The nanobody covers a mostly helical surface of an ACB domain-containing protein from Bacillariaceae, shown here as what may be a single domain. The patch runs across several helices and a short loop, mixing hydrophobic side chains with a lysine and a number of acidic ones. The structures and binding effects that follow may be plausible, but all are computed rather than measured.

Target: MSDLKAKFEEAAEKARVVQGVSNDDKLKLYGLFKQATQGPIGDRARPSLFSPTERAKFDAWAAFDDIDKQTAMTEYVALVATL

Starting nanobody: QVQLVESGGGLVQAGDSLRLSCAASGRTFLIQAMAWFRQAPGKEREFVAAISRNGRSTYYADSVRGRFTISKDNAKNTVNLRMNSLKSEDTAIYYCAALDSFAYNREELINAKYYWGQGTQVTVSS

The predicted pose of the binder on its target:
């Protein structure tokens, strides 16, 4: 359990309460959180066109499939620090 | 902020190839797509090509499809534009651009707000 994981968990708690976050930043936080905790989205099916919020979340997670979990944690912490 | 530095421009003859590069620095974790635009004298800046952050999606203007290839090196935050079969009408200042919001199709990429590089001149003599 690294110092990075502790910083990530602290950032996640802070992100739950921060206000005034743009929709793009919310999606970036979601995507990085999923990549950091579950890894790449893989071959999961993209949600229906009739579920636009779920499609946006899916696409945000998929956008970060080029980085490993530790890098996703680092980017998550960095993004929260700008909010 | 994100800073972009283009390189690789120059003077070439029609039919030649040229490779442009763009290095991104600063808060590069914000970048969701990178693009190339160009502006010829007396014309408006026009979209050339774009590539998604993860490199899985590429987009091209119809005028360059089949001749230009956009690619990126994820490890170096560098995007490249390989331009083959250059024509005199390709003469322009080429701008690297970075987008920090999500876009999922060519129309969104054309109309997005970007961070811009300084530009690099490409001149194609006939």

Numbering is sequential along each chain, with no antibody scheme applied. At the outset, the binder's CDR1 lies against the target's Lys28, Glu75, Ala78 and Leu79. CDR2 meets the stretch from Ala62 to Asp66 as well as Glu75, and CDR3 reaches Leu27, Lys28, Asp59 and Ala60. Each candidate is made from the best design so far, the working design, and compared with it.

## Candidate 1: R27Q and R53D

Basically, R27Q with R53D pushes predicted binding downward. The binder's Arg27, in CDR1, only grazes the target's Thr82, but Arg53, in CDR2, lies against Phe64 and forms salt bridges with Asp66 and Glu75. The candidate has no reliable pose. An aspartate facing two carboxylates is the likely problem, though the two changes cannot be separated.

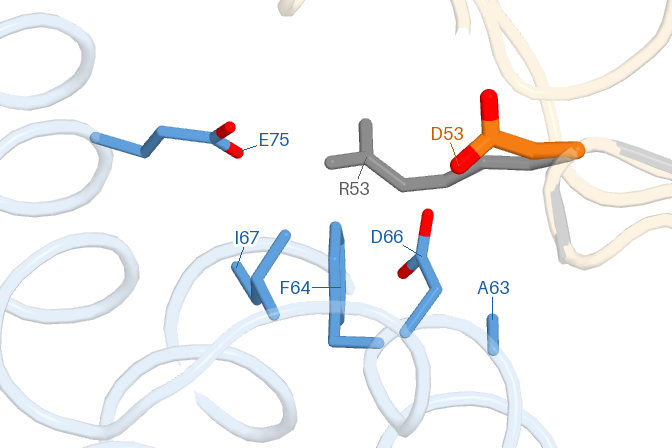
R53D laid onto the earlier pose near Phe64, Asp66 and Glu75, with the old side chain gray, the new one orange and target residues blue. Only one of the repeated predictions is pictured each time, with dashes for its possible hydrogen bonds; some don't hold up in repeat predictions, and the text doesn't count them.

## Candidate 2: Y104E

As for Y104E, the binder is predicted to end up binding worse. Tyr104, in CDR3, rests against the target's Asp59, whereas the glutamate version cannot be placed with confidence. Trading a broad ring for a negative charge beside an aspartate plausibly costs packing and adds repulsion.

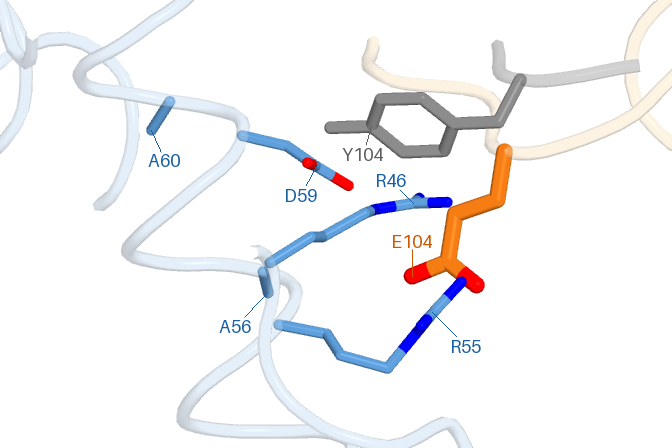
Y104E with the target's Arg46, Arg55, Ala56, Asp59 and Ala60.

## Candidate 3: F102Y

In short, F102Y moves computed binding down. The binder's Phe102, in CDR3, packs against the target's Leu27, Lys28 and Ala60. Tyrosine adds only a hydroxyl, yet the pose becomes uncertain, suggesting that this largely nonpolar spot has little room for an extra polar group.

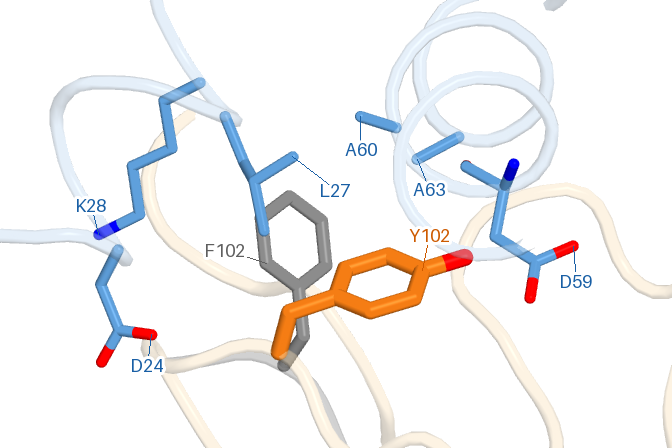
F102Y among target residues including Leu27, Lys28 and Ala60.

## Candidate 4: Q32E

Q32E pushes predicted binding downward. Gln32, in CDR1, leans on the target's Lys28, so one might expect glutamate to make a salt bridge. No dependable pose emerges, however. Perhaps this position meets the lysine's hydrocarbon stem, where a charge would be poorly accommodated.

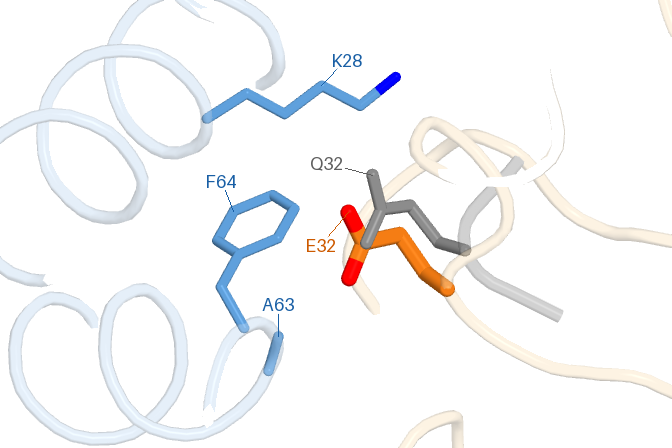
Q32E beside the target's Lys28, Ala63 and Phe64.

## Candidate 5: L30D and F102W

With L30D and F102W, the binder ends up binding worse in the prediction. Leu30, in CDR1, brushes the target's Lys28 and Leu79, while Phe102 sits on Leu27, Lys28 and Ala60. The new contacts are unresolved. Tryptophan may be too bulky, or aspartate unwelcome near Leu79; either could account for the loss.

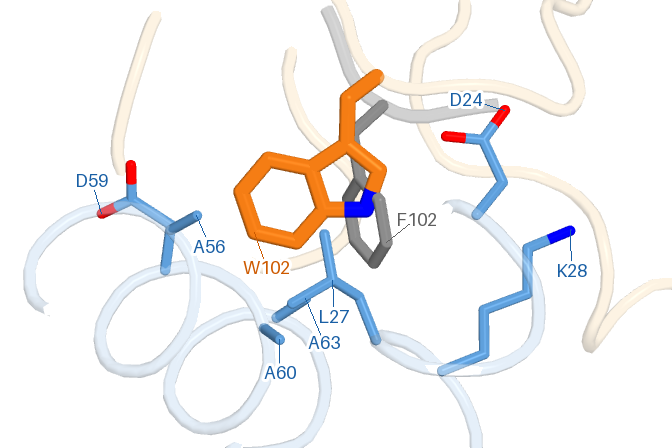
F102W with target residues including Asp24, Leu27, Lys28 and Ala60.

## Candidate 6: Q32D

For Q32D, the predicted direction is downward. Aspartate replaces the binder's glutamine against the target's Lys28 with a shorter, charged side chain, and no convincing pose results. With both acids faring poorly, the neighboring lysine seems insufficient reason to put a negative charge here.

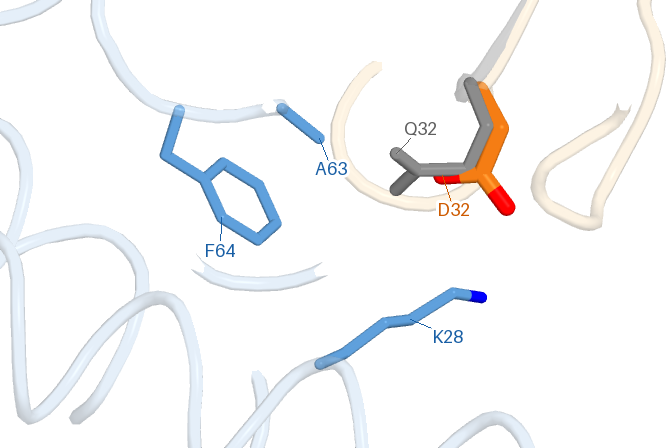
Q32D laid onto the earlier pose near the target's Lys28, Ala63 and Phe64.

## Candidate 7: F29L and L30Y

Basically, F29L with L30Y sends modelled binding down. The binder's Phe29, in CDR1, covers the target's Glu75, Ala78 and Leu79, with Leu30 at the edge of the contact. The candidate's placement is uncertain. Leucine may cover that helix less well than a flat ring, although the larger residue at 30 could also be responsible.

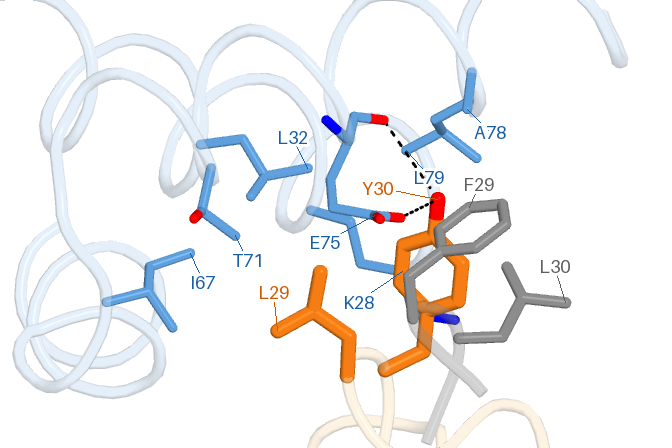
F29L and L30Y with target residues including Lys28, Glu75, Ala78 and Leu79.

## Candidate 8: R53H

As for R53H, the binder is expected to bind worse. Histidine is shorter than arginine and mostly uncharged at neutral pH, so it probably cannot bridge the target's Asp66 and Glu75. Its ring could in principle meet Phe64, but there is no trustworthy pose to show that.

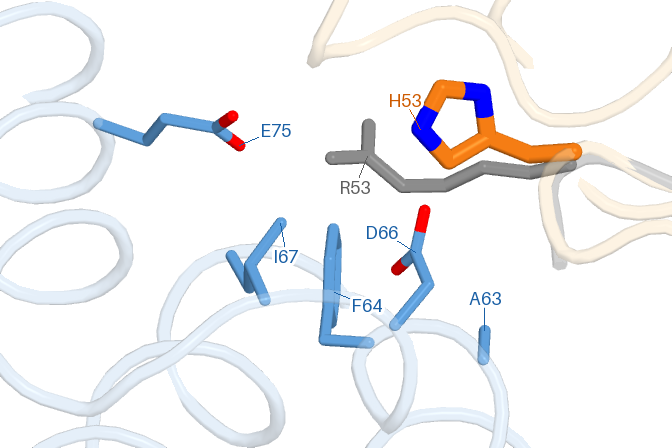
R53H laid onto the earlier pose near the target's Phe64, Asp66 and Glu75.

## Candidate 9: R53L

In sum, R53L lowers predicted binding. Leucine offers hydrocarbon for the target's Phe64 but nothing for Asp66 or Glu75, and the binder finds no settled position. Arginine's value presumably lies in supplying both a stem for packing and a positive tip for the acids.

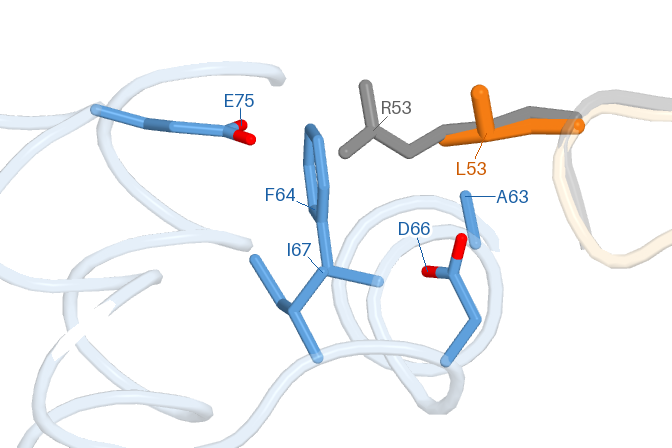
R53L laid onto the earlier pose, with the target's Ala63, Phe64, Asp66, Ile67 and Glu75.

## Candidate 10: Q32L

Q32L pushes predicted binding upward. The binder's glutamine packs only against the target's Lys28; leucine keeps that contact and adds Phe64. A nonpolar side chain appears to suit the space between the lysine stem and the aromatic ring, which would also explain the results with acids. Leu32 enters the working design.

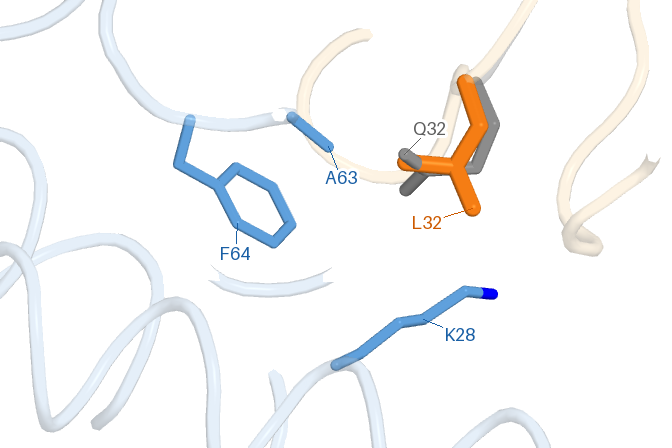
Q32L alongside the target's Lys28, Ala63 and Phe64.

## Candidate 11: F29I

With F29I, the binder is predicted to end up binding far worse. The phenylalanine lies across the target's Glu75, Ala78 and Leu79, and isoleucine yields no credible pose. This time position 29 changes alone. Hydrophobicity is apparently not enough, and the ring's reach and flat shape probably matter.

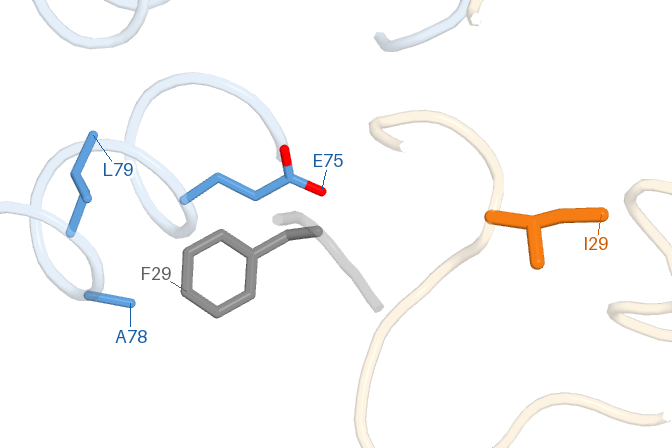
F29I laid onto the earlier pose near the target's Glu75, Ala78 and Leu79.

## Candidate 12: D100Q and F102I

For D100Q with F102I, computed binding heads downward. The binder's Asp100, in CDR3, hydrogen-bonds to the target's Lys28 through its backbone, which glutamine could also do. Isoleucine, though, removes the ring against Leu27, Lys28 and Ala60. That makes F102I the likelier cause, but the pose is unresolved and the changes are tested together.

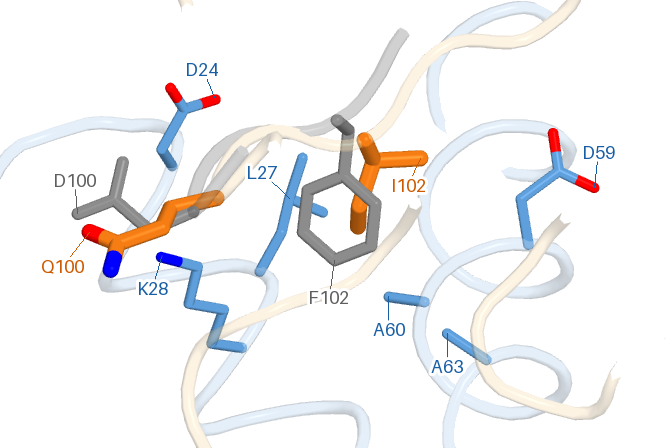
F102I and D100Q with target residues including Leu27, Lys28 and Ala60.

## Candidate 13: R53H and S101L

Basically, R53H with S101L drives predicted binding sharply down. The binder again gives up the arginine that pairs with the target's Asp66 and Glu75, while Ser101, a CDR3 residue just brushing Asp24, becomes bulky and nonpolar. No firm pose is found. R53H is unfavorable by itself, and since the working design has since changed, the leucine's share is unclear.

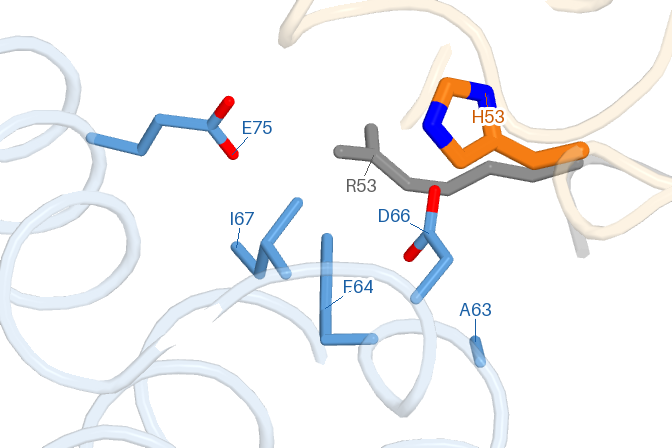
R53H laid onto the earlier pose beside target residues including Phe64, Asp66 and Glu75.

## Candidate 14: R27K

As for R27K, the binder ends up binding better in the prediction. Lysine keeps the positive charge and, like arginine, only skims the target's Thr82. The gains appear elsewhere, as the binder's Phe29 packs against Thr82, Arg53 against Ala63 and Arg56 against Asp65. The slimmer side chain may let the loops settle closer. Lys27 is carried forward.

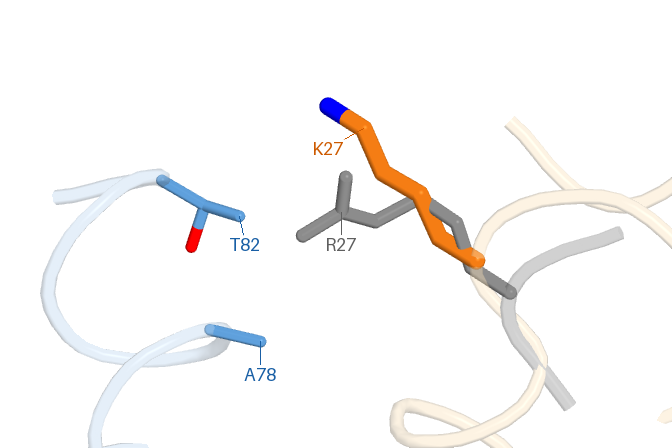
R27K near the target's Ala78 and Thr82.

## Candidate 15: S52K and D100L

In short, S52K with D100L moves predicted binding up. Position 52, in CDR2, has no persistent target contact as serine or lysine, and Leu100 keeps the backbone hydrogen bond to the target's Lys28. New hydrogen bonds join the binder's Leu30 backbone to Lys28 and its Phe102 backbone to Asp24, while the three packing contacts gained with R27K disappear.

The loops may be seated differently, and the added net positive charge could suit this acidic patch, but neither change can be credited alone. Both join the working design.

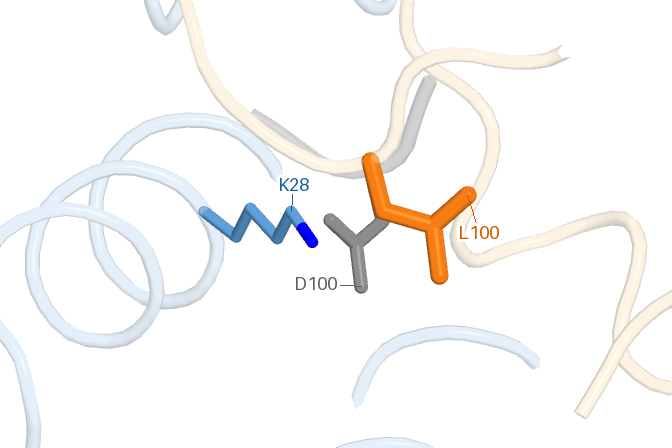
D100L next to the target's Lys28.

## Candidate 16: F102Y

On this working design, F102Y pushes predicted binding far downward. The binder's Phe102 packs against the target's Asp24, Leu27, Lys28 and Ala60, with a backbone hydrogen bond to Asp24. Tyrosine lies instead against Asp59, Ala62 and Ala63, and the pose shifts.

The binder's Leu32 leaves Lys28 and Phe64 for Ala63, Leu30 trades its hydrogen bond to Lys28 for packing, and Arg53 gains a hydrogen bond to the Ala63 backbone. The hydroxyl seems incompatible with the original site, and the new contacts do not compensate.

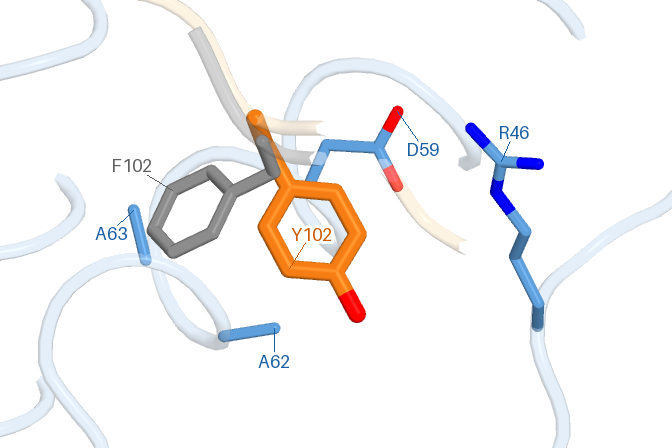
F102Y with the old binder laid onto the new pose, near the target's Arg46, Asp59, Ala62 and Ala63.

## Candidate 17: N54A and Y104R

With N54A and Y104R, the binder is expected to bind much worse. Alanine cannot make the hydrogen bond from the binder's Asn54, in CDR2, to the target's Ala62 backbone. Arginine might pair with Asp59, but it sacrifices the tyrosine ring resting there. The complex cannot be modelled reliably, and either loss may be responsible.

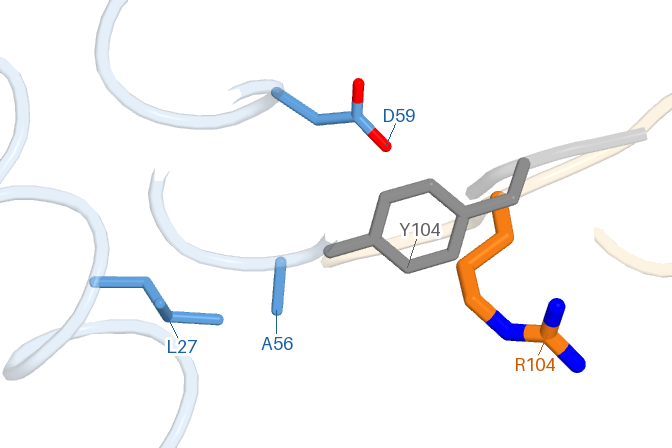
Y104R laid onto the earlier pose near the target's Leu27, Ala56 and Asp59.

## Candidate 18: N54S and L100S

For N54S with L100S, the predicted direction is steeply downward. Ser54 loses the hydrogen bond to the target's Ala62 backbone and only grazes Ala62, Ala63, Asp65 and Asp66, probably because it is too short. Ser100 retains its backbone bond to Lys28, but the binder's Leu30 and Phe102 lose theirs to Lys28 and Asp24. Leu100 may help hold those loops in place, though this pair does not isolate its role.

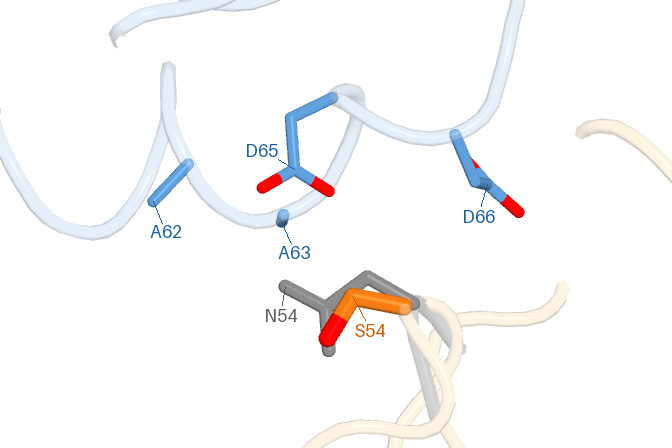
N54S with the target's Ala62, Ala63, Asp65 and Asp66.

## Candidate 19: K27R

Basically, K27R pushes modelled binding downward. The restored arginine packs against the target's Thr82, which the binder's lysine scarcely reaches. That closer contact does not explain the loss, but the result agrees with the earlier preference for lysine, so Lys27 stays.

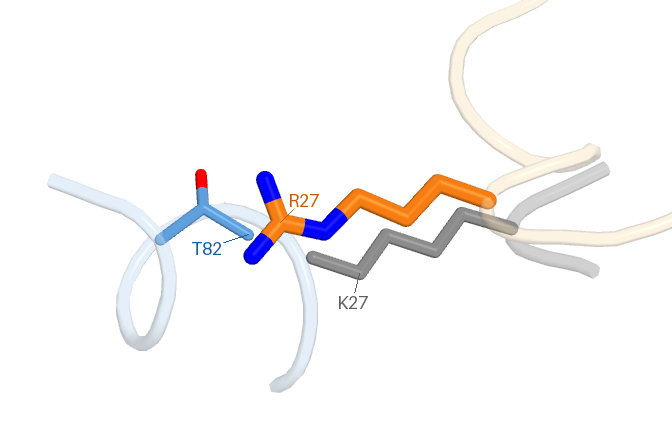
K27R beside the target's Thr82.

## What this target wants

The best design is candidate 15, carrying R27K, Q32L, S52K and D100L. It is predicted to bind far better than the starting nanobody, with moderate confidence in its interface.

Final nanobody: QVQLVESGGGLVQAGDSLRLSCAASGKTFLILAMAWFRQAPGKEREFVAAIKRNGRSTYYADSVRGRFTISKDNAKNTVNLRMNSLKSEDTAIYYCAALLSFAYNREELINAKYYWGQGTQVTVSS

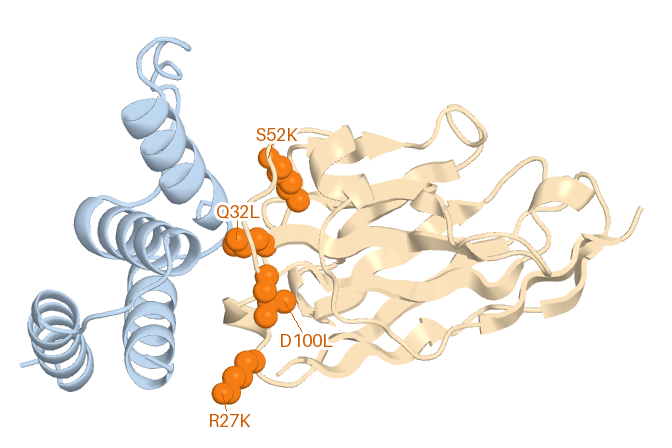
The whole final complex, with the target pale blue, the binder pale orange and side chains that differ from the start as orange spheres.

The predictions favor phenylalanine at two binder positions, 29 over the target's Glu75, Ala78 and Leu79, and 102 against Asp24, Leu27, Lys28 and Ala60. Between them, position 32 does best with a nonpolar leucine touching Lys28 and Phe64. The acidic side of the patch suits the binder's Arg53, bridging Asp66 and Glu75. Arg56 pairs with Asp65 throughout the starting and final models but is never varied. Asn54, bonded to the Ala62 backbone, and Tyr104, against Asp59, also look worth keeping, although Asn54 is only changed in pairs.

At the margin, the predictions prefer lysine to arginine at binder position 27. They favor Lys52 and Leu100 as a pair, accompanied by backbone hydrogen bonds from positions 30, 100 and 102 to the target's Lys28 and Asp24. They argue against acids at 32 or 104, giving up the long positive side chain at 53, and replacing either phenylalanine, even with something as close as tyrosine at 102.